Client: A lone aromatic residue, a phenylalanine on a helix, sits in the site I'm interested in on the bleomycin resistance protein from Paenibacillus.

The target sequence is: MGFQCQVPILPVLSMDDSLAFYRDILGFDVAWVWNDNGYAAVKCGGVEFHLDVQESITTYRAHSYLFVEDVEEIHAVYKSKGVDIVQEIEQKPWGVKEFTIRELNGHRFRIAQQV

My starting nanobody is: QVQLVESGGGLVQAGGSLRLSCAASGFLLDVFIDAWYRQAPGKQRELVAAIHSGGGTYYADFVKGRFTISRGNAKNTVYLQMNSLSVEDTAVYYCATIALDEDDILRQYWGQGTQVTVSS

Consultant: The structures and binding effects I describe are all computed, and only experiments could confirm them. Numbering runs sequentially along each chain, without an antibody scheme. Each round is compared with the working design, meaning the best so far.

Client: Begin with F32A. The binder's F32, in CDR1, rests against target R102, L104, N105 and G106. How does the variant bind compared with the start?

Consultant: It is predicted to bind far more weakly, and no reliable bound structure emerges. Alanine probably leaves too little side chain to cover that patch.

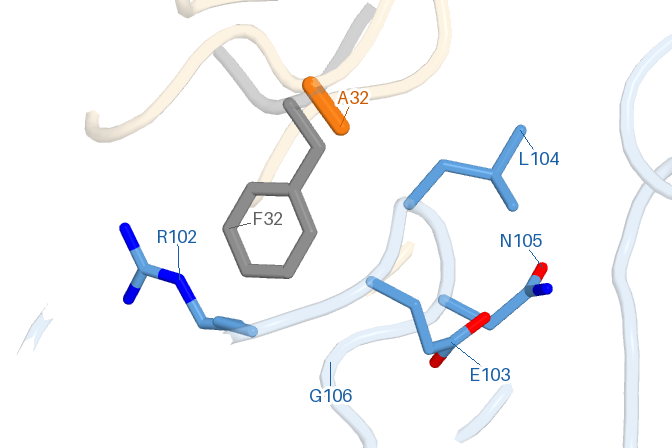
F32A near target R102, L104, N105 and G106, with the old side chain gray, the new one orange and target residues blue. Only one of the repeated predictions is pictured each time, with dashes for its possible hydrogen bonds; the text counts only contacts that most of the models share.

Client: Would F32W, with a larger ring on that same patch, be a step backward?

Consultant: Yes, predicted binding worsens greatly, again without a trustworthy pose. Tryptophan may be too bulky, which suggests a limited range of acceptable sizes.

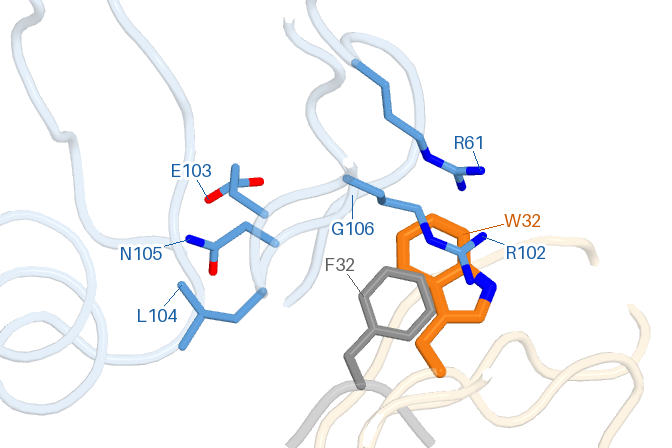
F32W beside target R61 and R102 through G106.

Client: In CDR3, binder I98 touches target L13. What does I98V do to complex formation?

Consultant: Complex formation is predicted to be strongly disfavored, and the new contacts are uncertain. Valine is just one carbon smaller, so reaching the target's leucine may take isoleucine's full length.

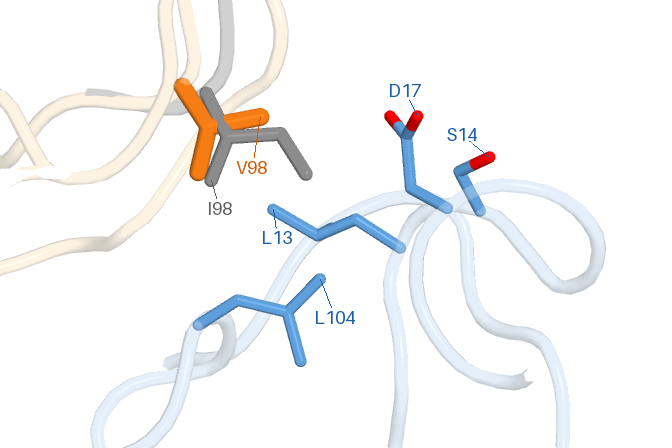
I98V with target L13, S14, D17 and L104.

Client: Binder L106, also in CDR3, nestles against target L13, I57 and N105, and shares a backbone hydrogen bond with I57. How does L106D look?

Consultant: Very poor; modelled binding deteriorates sharply, with no dependable placement. Burying a carboxylate beside leucine and isoleucine would likely cost both hydration and hydrophobic packing.

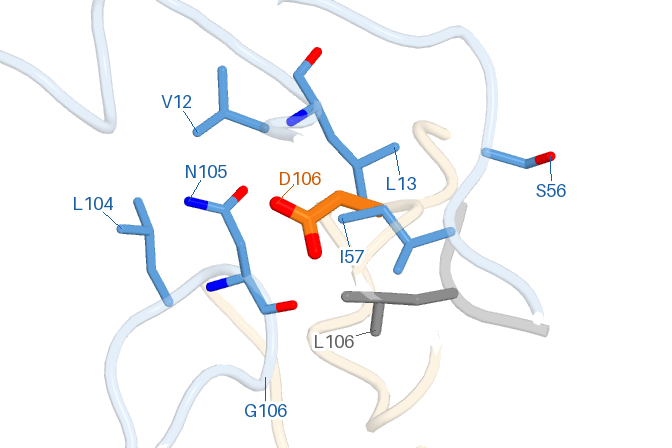
L106D laid onto the earlier pose, near target L13, I57 and N105.

Client: In CDR2, binder G56 hydrogen-bonds to target G82, backbone to backbone. How does G56D compare with the working design?

Consultant: It is expected to bind much more weakly. The bound arrangement is unresolved, but a charged group may be hard to fit so near the target's backbone.

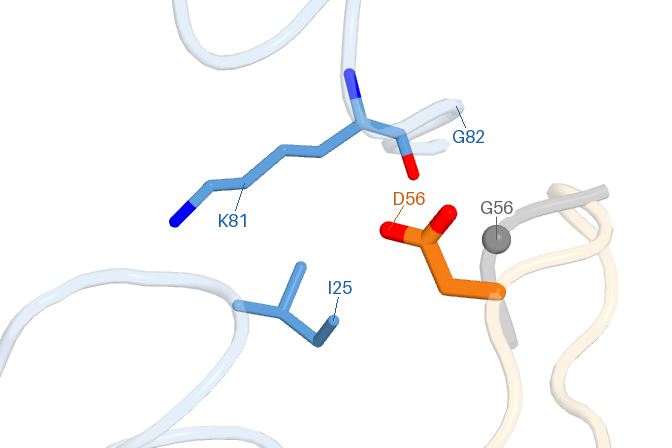
G56D beside target I25, K81 and G82.

Client: Binder R107, in CDR3, leans on target S56. Would R107L set us back?

Consultant: Yes, a long way in predicted binding, and no convincing complex remains. Arginine's long, flexible chain and polar tip may suit this polar spot better than a branched hydrocarbon.

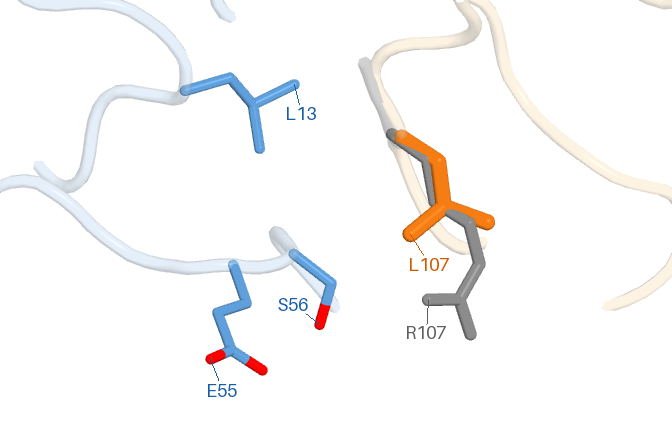
R107L with target L13, E55 and S56.

Client: Nearby, binder I105 contacts target T58. Predict the effect of I105P on complex formation.

Consultant: It is predicted to be disfavored. With no reliable pose, I can only suggest that proline gives up some packing or restricts the backbone of CDR3, whose neighboring residues hydrogen-bond to the target.

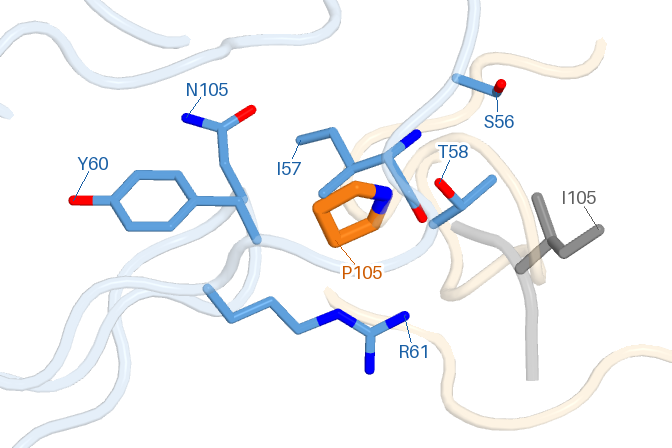
I105P laid onto the earlier pose, near target I57, T58 and R61.

Client: Back at binder G56, with its backbone bond to target G82, how does G56N look?

Consultant: Poor; computed binding falls steeply, and the docking is uncertain. Asparagine is neutral, so charge alone is unlikely to explain the aspartate result. Their shared size or polarity is a likelier problem.

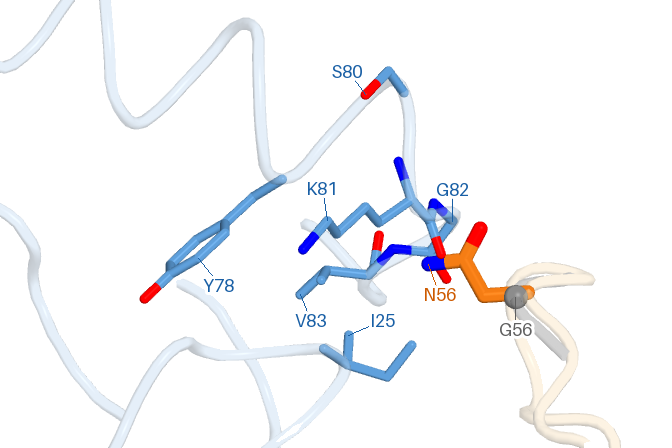
G56N laid onto the earlier pose, near target I25, K81, G82 and V83.

Client: Next door, binder G55 only grazes target G82. Describe how the G55Y variant binds.

Consultant: Far more weakly than the working design, by prediction. There are no dependable contacts to inspect, though this part of CDR2 may need glycine's flexibility or lack room for a ring. The working design is still the starting sequence.

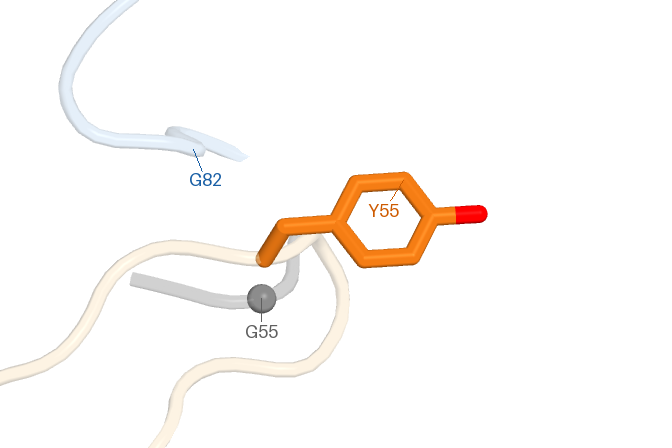
G55Y beside target G82.

Client: Would F32L be a step backward? It replaces the binder's ring lying against target R102, L104, N105 and G106.

Consultant: No, a step forward in predicted binding, and F32L enters the working design. Leucine keeps the first three contacts and gives up G106. Given the alanine and tryptophan results, the patch seems to prefer a medium-sized hydrophobic group, with no need for aromaticity.

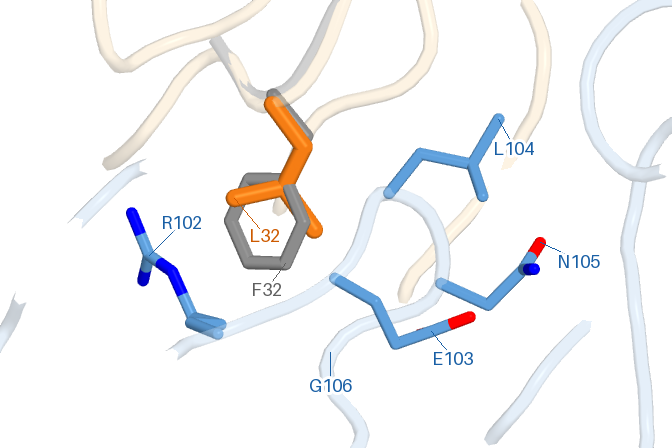
F32L with target R102 through G106.

Client: What does G56A do to complex formation, at the binder glycine whose backbone pairs with target G82?

Consultant: Complex formation is predicted to be favored, so G56A is carried forward with F32L. Alanine keeps the backbone bond and adds packing against target I25 and G82, while binder H52 gains contact with target L104. A methyl group apparently fits a small nonpolar space that the larger, polar aspartate and asparagine cannot use.

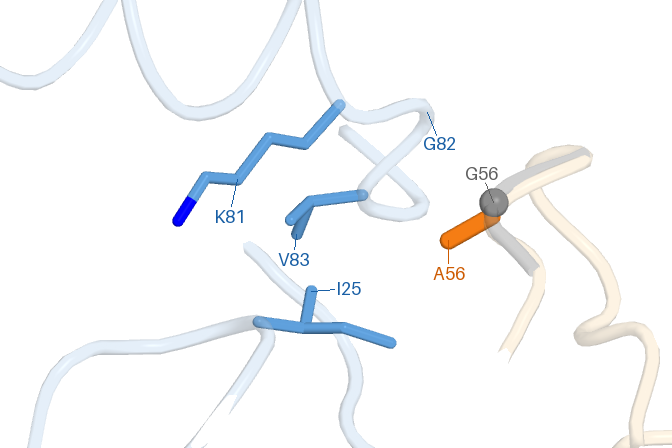
G56A beside target I25, K81, G82 and V83.

Client: How does I105W look, where the binder's isoleucine meets target T58?

Consultant: Poor; predicted binding deteriorates greatly. Tryptophan still touches T58, and binder L106 picks up contact with target N105. However, binder D104 loses its salt bridge to target R61, and binder R107 leaves target S56. The large ring probably disturbs its CDR3 neighbors.

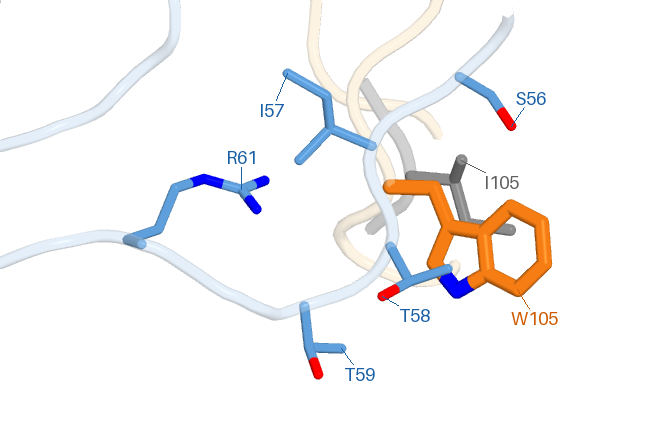
I105W with target S56, I57, T58 and R61.

Client: Binder Y58, in CDR2, lies against the target's helical residues A20 and D24. How does Y58N compare?

Consultant: It is predicted to bind more weakly than the working design. Asparagine keeps target A20 and trades D24 for I25. A short amide probably covers the helix less well than tyrosine's broad ring.

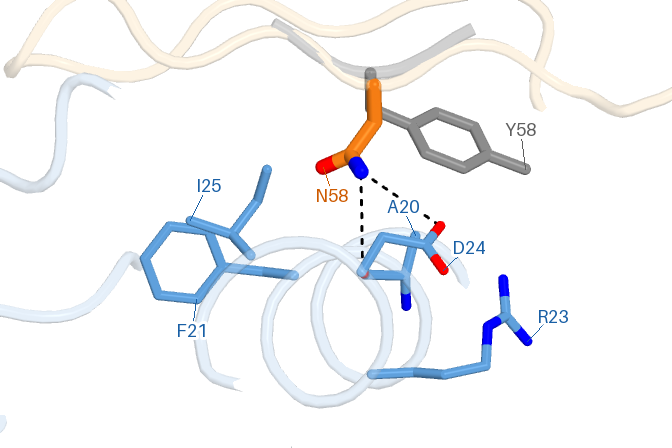
Y58N beside target A20, F21, D24 and I25.

Client: In CDR1, binder I33 presses against target D17. Would I33G lose ground?

Consultant: No, it gains ground in predicted binding and joins the working design. Glycine itself only brushes target L104, but its surroundings change. Target D17 now hydrogen-bonds to binder H52 in place of the framework's Y37, binder I98 reaches target L104, and binder L106 regains contact with target L13. Removing a hydrophobic branch from beside a carboxylate may let the neighbors settle more closely.

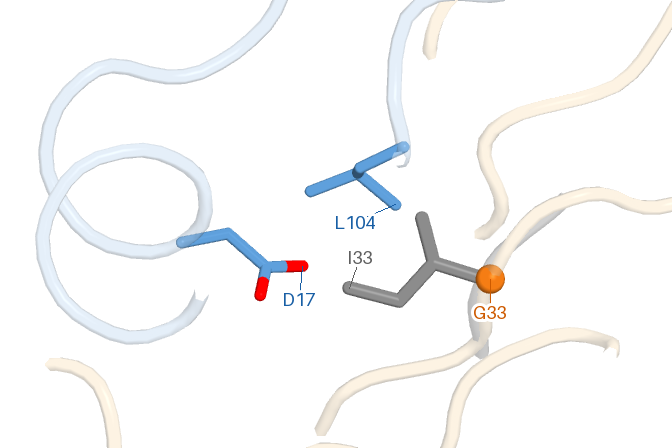
I33G with target D17 and L104.

Client: Binder H52, in CDR2, now has that bond to target D17 and touches target F21 and L104. Predict the outcome of H52V.

Consultant: Complex formation is predicted to be heavily disfavored. Valine keeps only the F21 contact, and target D17 returns to binder Y37. Histidine seems to do two jobs, offering a flat ring for packing and a nitrogen for hydrogen bonding, and valine has neither feature.

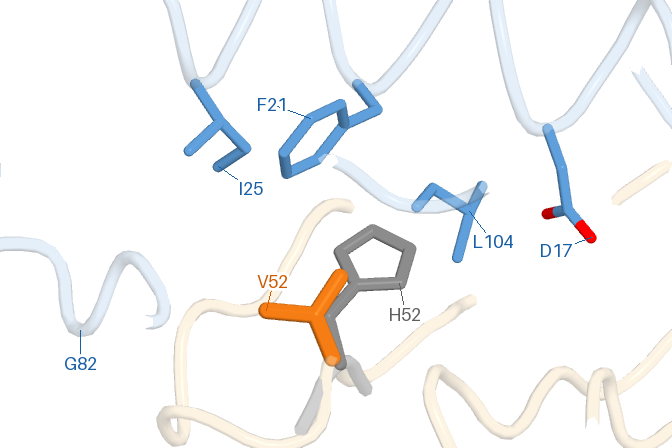
H52V near target D17, F21 and L104.

Client: Binder L32 sits against target R102, L104 and N105. How does L32W look in this background?

Consultant: Very poor; modelled binding drops sharply. Tryptophan touches target R102, N105 and G106 but loses L104, and the bond from binder H52 to target D17 disappears. Tryptophan fares badly here in both backgrounds, which supports the idea of a size limit.

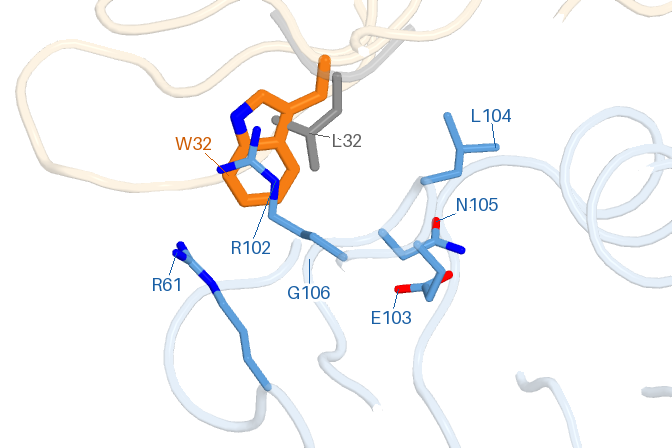
L32W beside target R61 and R102 through G106.

Client: Describe how Y58M binds, with methionine replacing the binder's tyrosine on target A20 and D24.

Consultant: It is expected to bind more weakly than the working design. Methionine reaches target A20, F21 and I25, so touching more residues is no guarantee of improvement. Both replacements lose the ring and the contact with target D24, and either loss could matter.

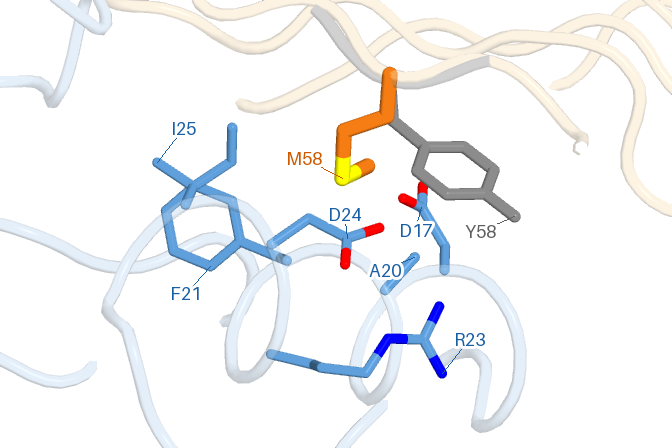
Y58M with target A20, F21, D24 and I25.

Client: Binder D104, in CDR3, holds target R61 through a salt bridge and a backbone hydrogen bond. Would D104Y be a step backward?

Consultant: Yes, predicted binding worsens greatly. Tyrosine finds no lasting partner on the target. Binder L47 also loses target D16, binder L106 loses target L13, and binder G55 loses the backbone bond it makes to target G82 in the working design. The charge pair may help position the whole nanobody.

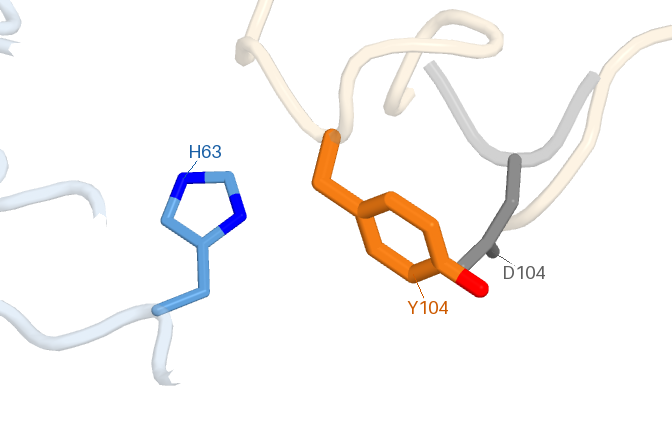
D104Y near target H63, with the old binder laid onto the new pose.

Client: Which design comes out best overall?

Consultant: The one carrying the mutations F32L, I33G and G56A. Its predicted binding is far better than the start's, and its interface is modelled with confidence.

Its sequence is: QVQLVESGGGLVQAGGSLRLSCAASGFLLDVLGDAWYRQAPGKQRELVAAIHSGGATYYADFVKGRFTISRGNAKNTVYLQMNSLSVEDTAVYYCATIALDEDDILRQYWGQGTQVTVSS

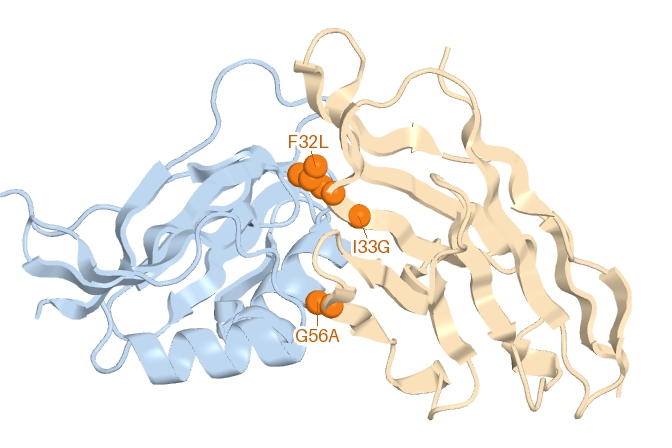
The whole final complex, with the target pale blue, the binder pale orange and side chains that differ from the start as orange spheres.

Client: So what does this target want from a binder?

Consultant: In CDR1, the predictions favor a medium hydrophobic side chain, leucine, at binder position 32 against target R102, L104 and N105, with glycine at 33. In CDR2 they favor histidine at 52 to link target D17, F21 and L104, glycine at 55 and alanine at 56 beside target G82, and tyrosine at 58 across the helix.

In CDR3 they favor hydrophobic I98 and L106 around target L13, aspartate at 104 facing target R61, and keeping binder I105 and R107 against target T58 and S56, respectively. The model also pairs binder D30 with target R102, binder S53 with target D84, and framework Y37 and L47 with target S14 and D16, though no round tests those positions.

The predictions argue against tryptophan at binder positions 32 and 105, proline at 105, tyrosine at 55 or 104, aspartate or asparagine at 56, aspartate at 106 and leucine at 107. They also discourage trimming 32 to alanine, shortening I98, or giving up the rings at 52 and 58.